# Redesigning an antibody against a Bradyrhizobium DUF6894 domain-containing protein

Target sequence: MQRYYFPMIHNGRLQPDGEGEMFGSADLASQYGASVARDIGGDPDYDRVSETVVLVFDGEGAEIARHVVQGD

Starting antibody Fv, numbered sequentially along each chain: VH: EVQLVQSGPEVKKPGASIKVSCRASGYSFTSSKFTWVRQAPGQGLEWMGWIRGPRGLTNSAQKFQGRVTMTTDTSTSTAYMEVRSLRSDDTAVYYCARTLGPRRFEYYSMYWGQGTLVTVSS VL: DIVMTQSPLSLPVTLGQPASISCRSSRGLLDSGGYTFLNWFQQRPGQSPRRLIHNVSNRDSGVPDRFSGSGSRTDFTLKISRVEAEDVGVYYCMQSLQDTETFGQGTKVEIK

Predicted complex (target, then binder):
């Protein structure tokens, strides 16, 4: 189990994540990041011209994944 | 559109339990955070707790620890909050609210259920 | 728990005039990542609460720009630049810095 972090870049502005979430592997953390990105893109209030990326970092500060938000 | 629909009003006797449901539509459930807030008649909002993340992590206010259970059912997109050992001062409207799990995301929307009136009387 | 204290608790206002609500936290709400976990909520009569503002000053989607938030550390303010009839209700500040979240007592805004 390790803590992973999910900061976001929204229209060029970084929104850090200091809370994080515990996962047993980097793959599980990346899958969670993907689900967050999917939820953002599916939100009726999401501005479809926005550029949003969900980042995934491990507890040592390494980026292990990134997920581009796709508006549906 | 995104909507949260809560179970209907209930009347309970002291010592009973109540399980309030909150059904979400239009969103992936695994990244959601559900917050439970109650409001006694004529009073302010009182935070009860939240449940979030893929493993259903919970935290609740100290006054509710030991008698409040929060759960989720991903197959039905429903969050539940149960209060055991009801007392008359548990009479309140109980609200659920939904956000994304990461609380720092400024873009996320916050949605509220319509509230569930629970009356505890003998 | 972080205690949130609002002032005033009752605020009669004249339609079209400004209104201001203060909130003080028992400790700072800024974290190491640079966010201040102070939120403002509105509850109109007979309705569910609605978040107006997060991170001190960021308006939620669909919130009119007559609502603004300001402040830092432990002292925060919600302002309504021109009160409208639909703004009647109770306003709450809320901290979400800790896992245990807390509301202020509420400020009842009504037209006099």
């Amino acid at each position: 189990m390790q803590r992973y972090y999910f900061p976001m870049i929204h229209n060029g502005r970084l929104q850090p994540d200091g809370e994080g979430e515990m996962f047993g592997s980097a793959d599980l953390a990346s899958q969670y990041g993907a689900s967050v990105a999917r939820d953002i893109g599916g939100d009726p209030d999401y501005d479809r011209v926005s550029e949003t990326v969900v980042l995934v970092f491990d507890g040592e500060g390494a980026e292990i994944a990134r997920h581009v938000v796709q508006g549906d | 559109e995104v909507q949260l629909v809560q179970s209907g009003p209930e009347v309970k006797k002291p010592g009973a339990s109540i399980k309030v449901s909150c059904r979400a539509s239009g969103y992936s459930f695994t990244s959601s955070k559900f917050t439970w807030v109650r409001q006694a008649p004529g009073q302010g909002l009182e935070w009860m707790g939240w449940i979030r993340g893929p493993r259903g992590l919970t935290n609740s206010a100290q006054k509710f620890q030991g008698r409040v259970t929060m759960t989720t059912d991903t197959s039905t997109s429903t969050a539940y909050m149960e209060v055991r050992s009801l007392r008359s001062d548990d009479t309140a409207v109980y609200y659920c609210a939904r956000t994304l799990g990461p609380r720092r995301f400024e873009y996320y929307s916050m949605y509220w259920g319509q509230g569930t009136l629970v009356t505890v009387s003998s | 728990d972080i205690v949130m204290t609002q002032s005033p608790l009752s605020l009669p206002v004249t339609l079209g005039q400004p209104a201001s609500i203060s909130c003080r936290s028992s400790r700072g709400l800024l974290d190491s990542g640079g966010y201040t976990f102070l939120n403002w909520f509105q509850q109109r009569p007979g309705q569910s609460p609605r978040r107006l503002i997060h991170n001190v000053s960021n308006r939620d989607s669909g919130v009119p720009d007559r609502f603004s938030g300001s402040g830092s550390r432990t002292d925060f303010t919600l302002k309504i630049s021109r009160v409208e009839a639909e703004d009647v209700g109770v306003y709450y500040c809320m901290q979400s810095l800790q896992d245990t979240e807390t509301f202020g007592q509420g400020t009842k805004v009504e037209i006099k």

All structures and binding outcomes here came from computation, and none was measured.

## Trial 1: heavy P102R

Arginine replaced heavy P102, a CDR-H3 residue that only grazed target Y32 and V36. The variant ranked higher and became the working design. The arginine formed salt bridges with target D17 and E21 and packed against V36, so it probably helped by reaching acidic groups that proline could not.

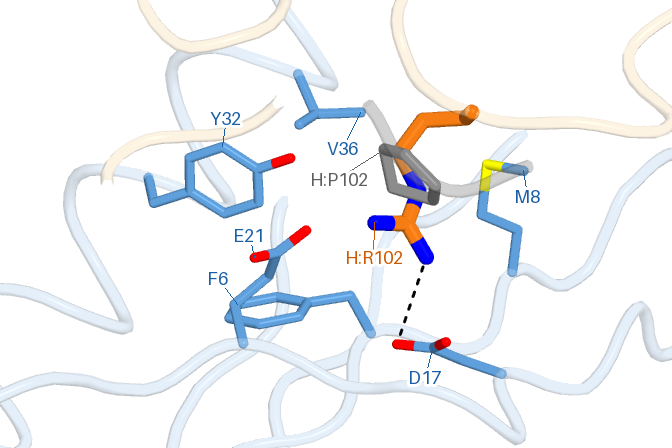
Heavy P102R, with the old side chain gray, the new one orange, and target residues including D17, E21 and V36 blue. The close-ups each come from a single predicted structure, whose polar contacts are dashed; some don't hold up in repeat predictions, and the text doesn't count them.

## Trial 2: heavy E106L and Y107Q, light D99N

Heavy E106 had no stable contact, heavy Y107 brushed target H10 and D45, and light D99 sat near the similarly charged target E19. Replacing all three lowered predicted affinity. The variant could not be placed reliably, leaving the cause unclear.

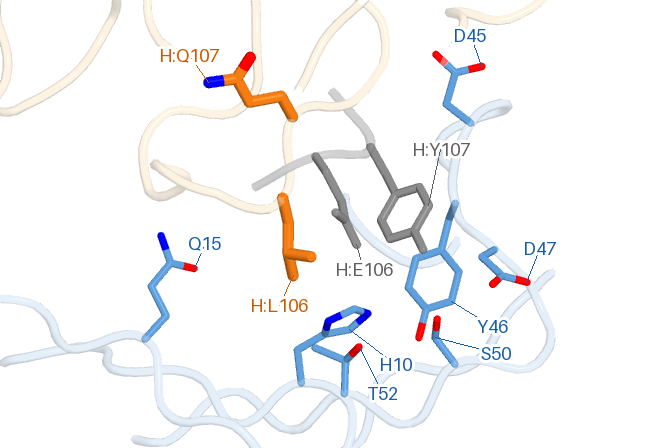
Heavy E106L and Y107Q with target H10, Q15 and D45.

## Trial 3: heavy S31G, light S61T

Two serines changed: heavy S31 in CDR-H1, which touched target V36 and hydrogen-bonded to D39, and light S61 in CDR-L2, which bonded to target D45. The pair was inferior by the score. No dependable structure emerged, though losing the heavy-chain hydroxyl may have contributed.

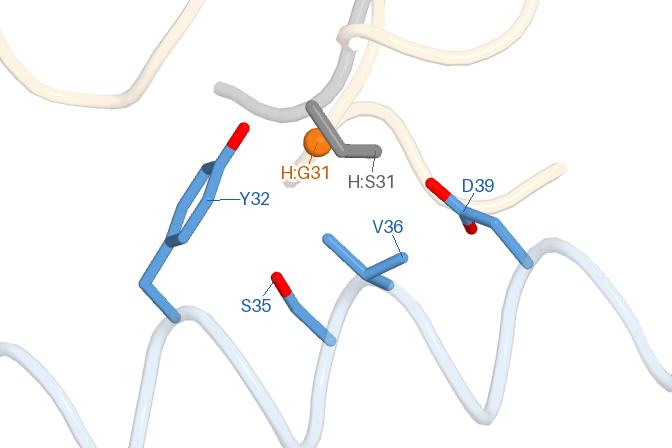
Heavy S31G beside target Y32, S35, V36 and D39.

## Trial 4: heavy G53S, R55W and S109E

In CDR-H2, heavy G53 skimmed target E21 and heavy R55 lay against target M1 and M22. In CDR-H3, heavy S109 hydrogen-bonded to target D43. The triple replacement ranked lower. Its placement was uncertain, but target D43 may have repelled the glutamate.

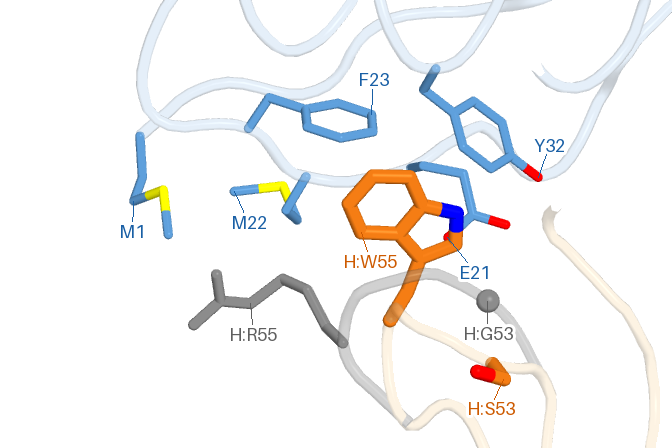
Heavy R55W and G53S, overlaid on the earlier pose, near target M1, E21 and M22.

## Trial 5: heavy S31Y, R98N and S109K

All three original residues met aspartates: heavy S31 hydrogen-bonded to target D39, heavy R98 formed a salt bridge with it, and heavy S109 bonded to target D43. Predicted affinity was far lower. Without a trustworthy pose, one can only suspect that the larger side chains fitted poorly where serines had been.

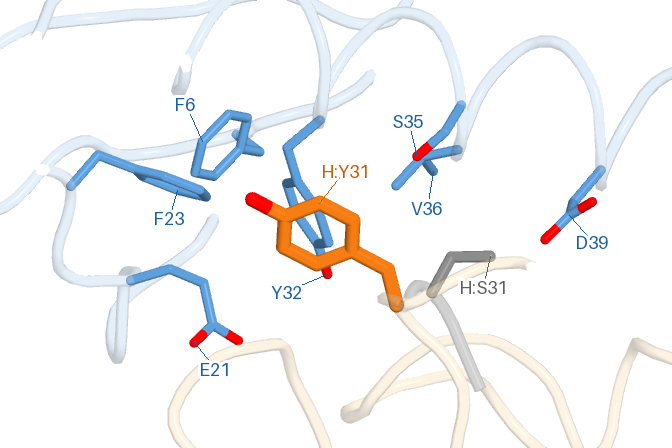
Heavy S31Y, overlaid on the earlier pose, near target Y32, V36 and D39.

## Trial 6: heavy R104V, F105Y and Y107R

These replacements all fell in CDR-H3. Heavy R104 grazed target Q15 and P16, heavy F105 packed against target M8, H10 and I40, and heavy Y107 brushed target H10 and D45. Far superior by the score, the variant became the working design.

The valine settled onto target Q15 and P16, and the new arginine onto H10. The new tyrosine contacted target M8, V36 and I40 and hydrogen-bonded to the backbone of F6. Heavy R102 also gained a bond to the target G20 backbone, while light S61 lost one to target D45. Closer packing and an anchored aromatic ring plausibly explain the gain, though no replacement was tested alone.

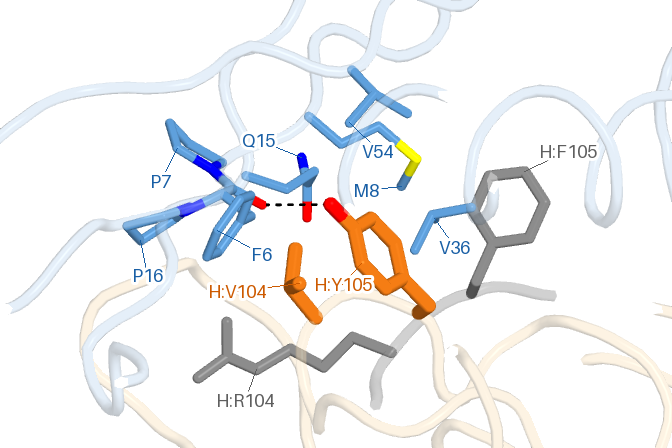
Heavy F105Y and R104V among target F6, M8, Q15, P16 and V36.

## Trial 7: heavy S28Y

Tyrosine replaced heavy S28, whose backbone hydrogen-bonded to target D39 from CDR-H1. The variant ranked far lower. Yet that bond survived, and the ring added packing against target S35, R38 and D39. Heavy R102 lost a bond to target Y32 but gained a salt bridge with E19, so the contacts do not readily explain the drop.

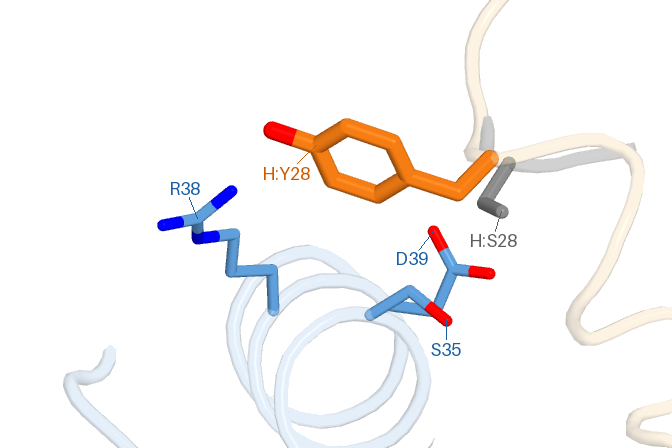
Heavy S28Y beside target S35, R38 and D39.

## Trial 8: heavy S31G

This time glycine was tried alone at heavy S31, the partner of target V36 and D39. Predicted affinity fell sharply. Glycine lost both contacts and merely brushed target Y32, suggesting that even a small side chain provided an important hold on this helix.

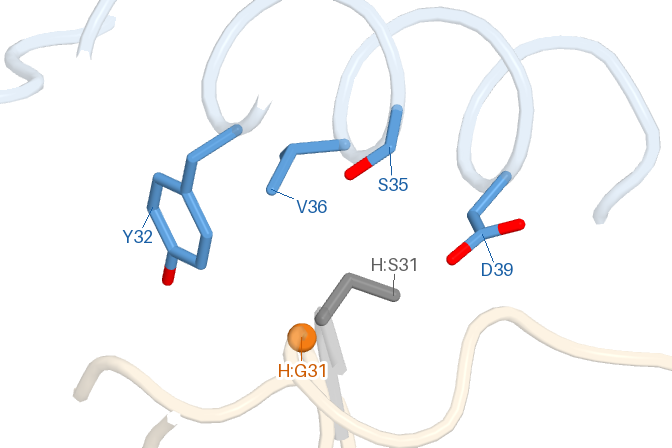
Heavy S31G facing target Y32, S35, V36 and D39.

## Trial 9: heavy R55K and S109I

Heavy R55 rested on target M1 and M22, while heavy S109 hydrogen-bonded to target D43 and D45. Their replacement was far inferior by the score, and gave no reliable pose. Lysine preserved the charge, but isoleucine had no hydroxyl to offer the aspartates, a possible cause.

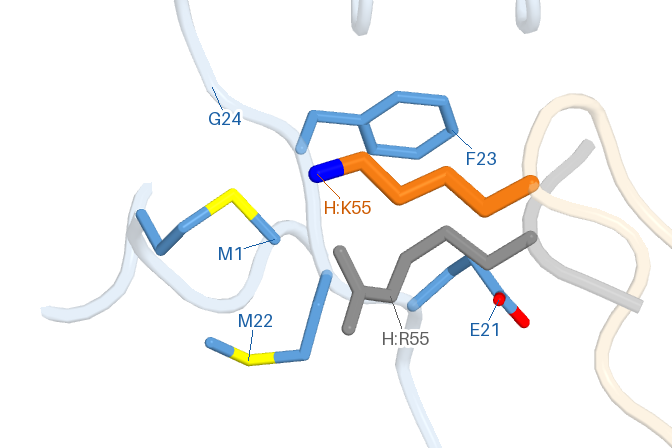
Heavy R55K near target M1, E21 and M22.

## Trial 10: heavy S31L, R107L and Y108E

Heavy S31 contacted target V36 and D39, and heavy R107 lay on target H10. Heavy Y108, also in CDR-H3, spanned target M8, I40, D43, D45 and Y46. The variant ranked much lower. Its binding geometry was unresolved, but trading a broad ring for a negative charge beside two aspartates was probably costly.

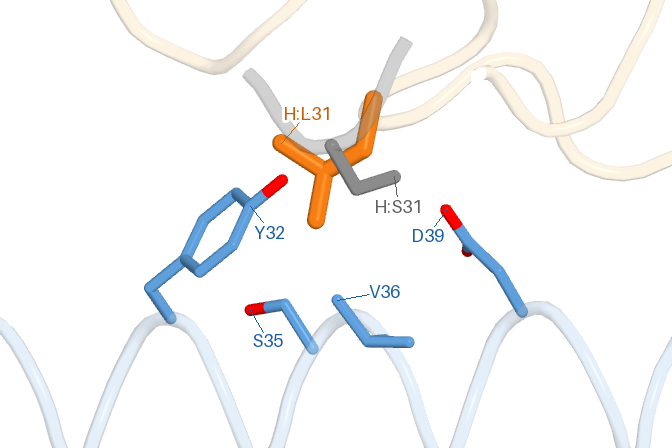
Heavy S31L with target Y32, S35, V36 and D39.

## Trial 11: heavy Y108L

Only heavy Y108 changed here, with leucine replacing the ring that covered target M8, I40, D43, D45 and Y46. Predicted affinity was much lower. Leucine still reached target I40, D43 and Y46 but lost M8 and D45. Hydrophobicity apparently could not substitute for tyrosine's shape and reach.

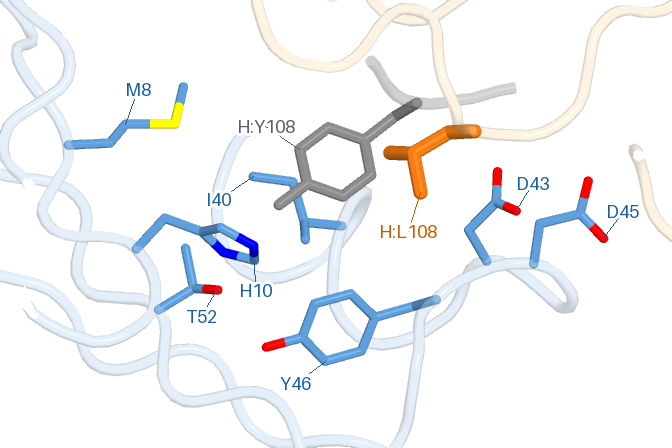
Heavy Y108L among target M8, I40, D43, D45 and Y46.

## Trial 12: heavy S28Q, V104P and Y105E

Heavy S28 bonded to target D39, heavy V104 lay against target Q15 and P16, and heavy Y105 engaged target F6, M8, V36 and I40. By the score, the result was far inferior. The antibody adopted another pose, in which none of the new residues held a stable contact. Glutamate was likely a poor match for the tyrosine's nonpolar surroundings.

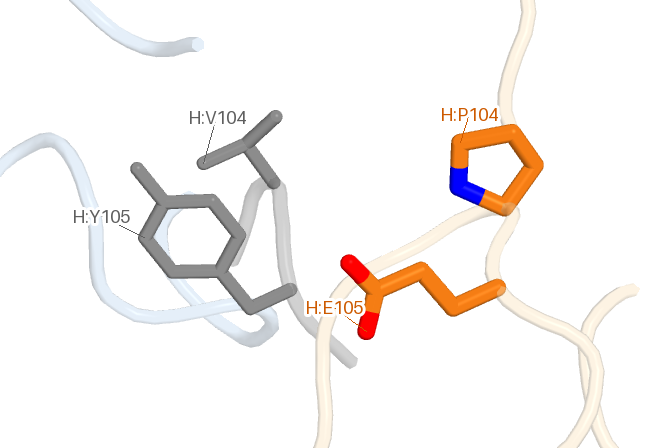
Heavy Y105E and V104P, with the old binder overlaid on the new pose and no target residue close enough to draw.

## Trial 13: heavy Y105K, light S61G

Lysine replaced heavy Y105, which bonded to the target F6 backbone amid nonpolar side chains. Glycine replaced light S61, which touched target P44 and bonded through its backbone to D45. The pair ranked far lower. No convincing complex was predicted, though burying a charge in place of the ring may have hurt.

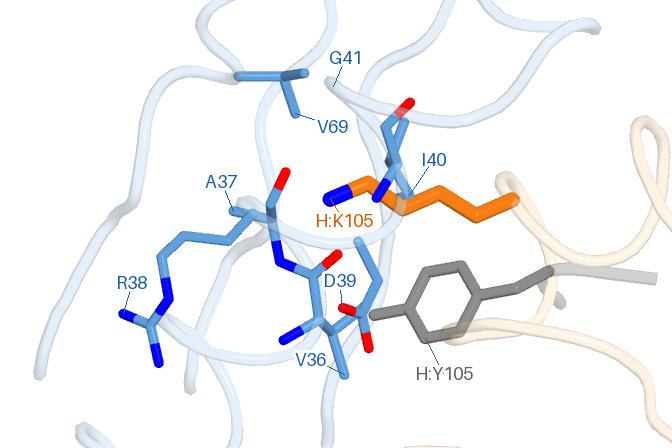
Heavy Y105K, overlaid on the earlier pose, with target V36, D39 and I40.

## Trial 14: heavy R52I, P54N and Y108W

In CDR-H2, heavy R52 formed salt bridges with target E19 and E21, and heavy P54 sat against target F23 and Y32. Heavy Y108 covered the patch around target I40. Predicted affinity dropped steeply with these replacements. The pose was uncertain, so lost charge pairing, lost proline packing and an oversized ring all remained possible causes.

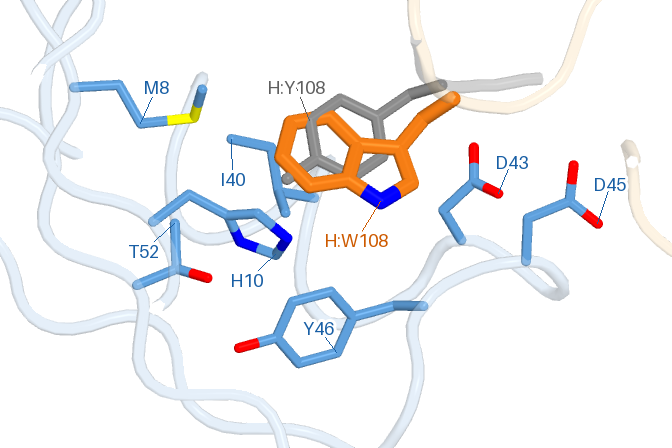
Heavy Y108W near target M8, I40, D43 and Y46.

## Trial 15: heavy S109D, light D99K

Heavy S109 bonded to target D43 and D45, while light D99 in CDR-L3 lay close to target E19. The variant ranked far below the working design and could not be positioned with confidence. Any benefit from lysine near target E19 was perhaps outweighed by putting an aspartate beside two others.

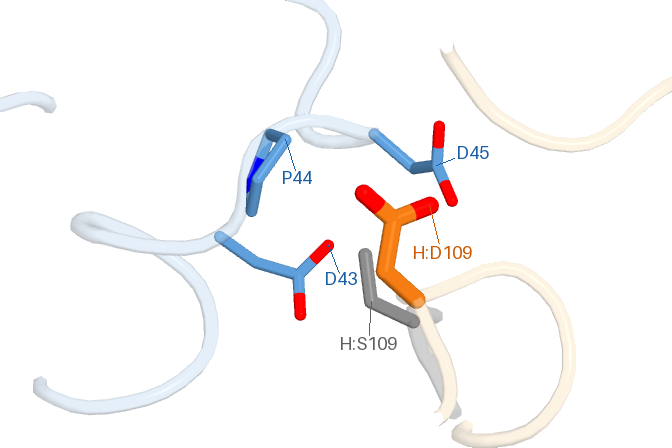
Heavy S109D, overlaid on the earlier pose, beside target D43, P44 and D45.

## Trial 16: heavy S31T and R98Q

Heavy S31 touched target V36 and hydrogen-bonded to D39, with which heavy R98 formed a salt bridge. The double replacement was superior by the score and became the working design. Threonine kept the hydrogen bond and packed against target Y32, S35 and V36, while glutamine made no lasting contact. The added methyl group may have more than compensated for the lost bridge, but the two replacements were not separated.

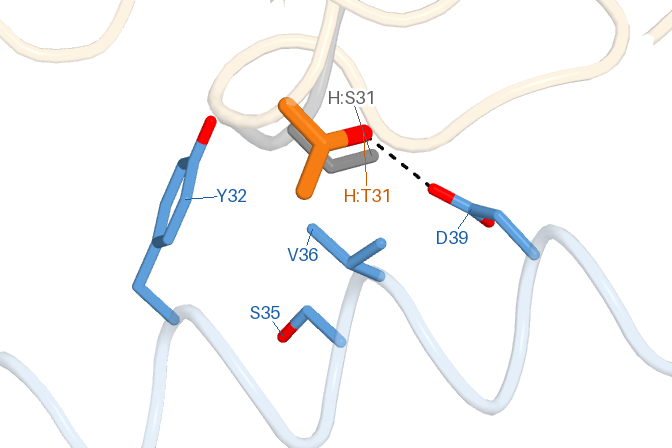
Heavy S31T beside target Y32, S35, V36 and D39.

## Trial 17: heavy Y105H and Y111Q, light G33A

Heavy Y105 engaged target F6, M8, V36 and I40, heavy Y111 grazed target D43 and P44, and the backbone of light G33 in CDR-L1 bonded to target Q15. Predicted affinity was far lower after the change. The pose shifted, leaving the alanine against target R48 and neither new heavy residue in stable contact. Losing the tyrosine anchor at heavy 105 may have contributed.

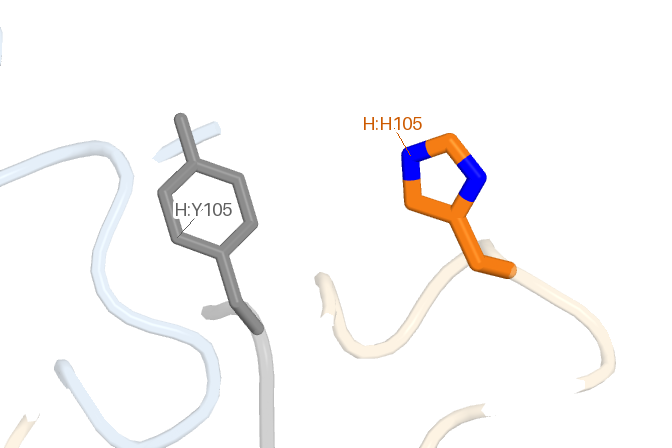
Heavy Y105H, with the old binder overlaid on the new pose and no target residue close enough to draw.

## The final design

The best design came from trial 16 and ranked far higher than the start. It carried heavy S31T, R98Q, P102R, R104V, F105Y and Y107R, with the light chain unchanged.

Final sequence: VH: EVQLVQSGPEVKKPGASIKVSCRASGYSFTTSKFTWVRQAPGQGLEWMGWIRGPRGLTNSAQKFQGRVTMTTDTSTSTAYMEVRSLRSDDTAVYYCAQTLGRRVYERYSMYWGQGTLVTVSS VL: DIVMTQSPLSLPVTLGQPASISCRSSRGLLDSGGYTFLNWFQQRPGQSPRRLIHNVSNRDSGVPDRFSGSGSRTDFTLKISRVEAEDVGVYYCMQSLQDTETFGQGTKVEIK

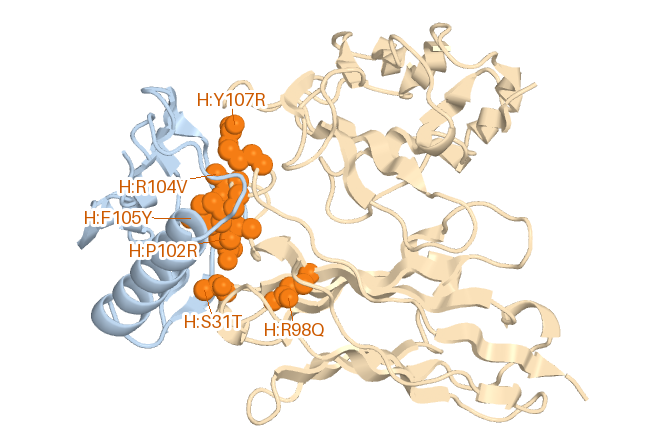
The final complex, with the target pale blue, the binder pale orange and the changed side chains as orange spheres.

## What this target wants from a binder

The predictions favored arginines facing target D17, E19 and E21, supplied by heavy 52, 55, 102 and 103. They also favored tyrosines at heavy 105 and 108 over the nonpolar patch around target M8 and I40, with heavy V104 and R107 packing nearby.

Against target D39, D43 and D45, the preferred side chains were small and carried a hydroxyl: serine at heavy 28 and 109, and threonine or serine at heavy 31.

Single replacements argued against tyrosine at heavy 28, glycine at heavy 31 and leucine at heavy 108. More tentatively, since they came in combinations, the predictions disfavored charged residues or histidine at heavy 105, and charged or bulky ones at heavy 109.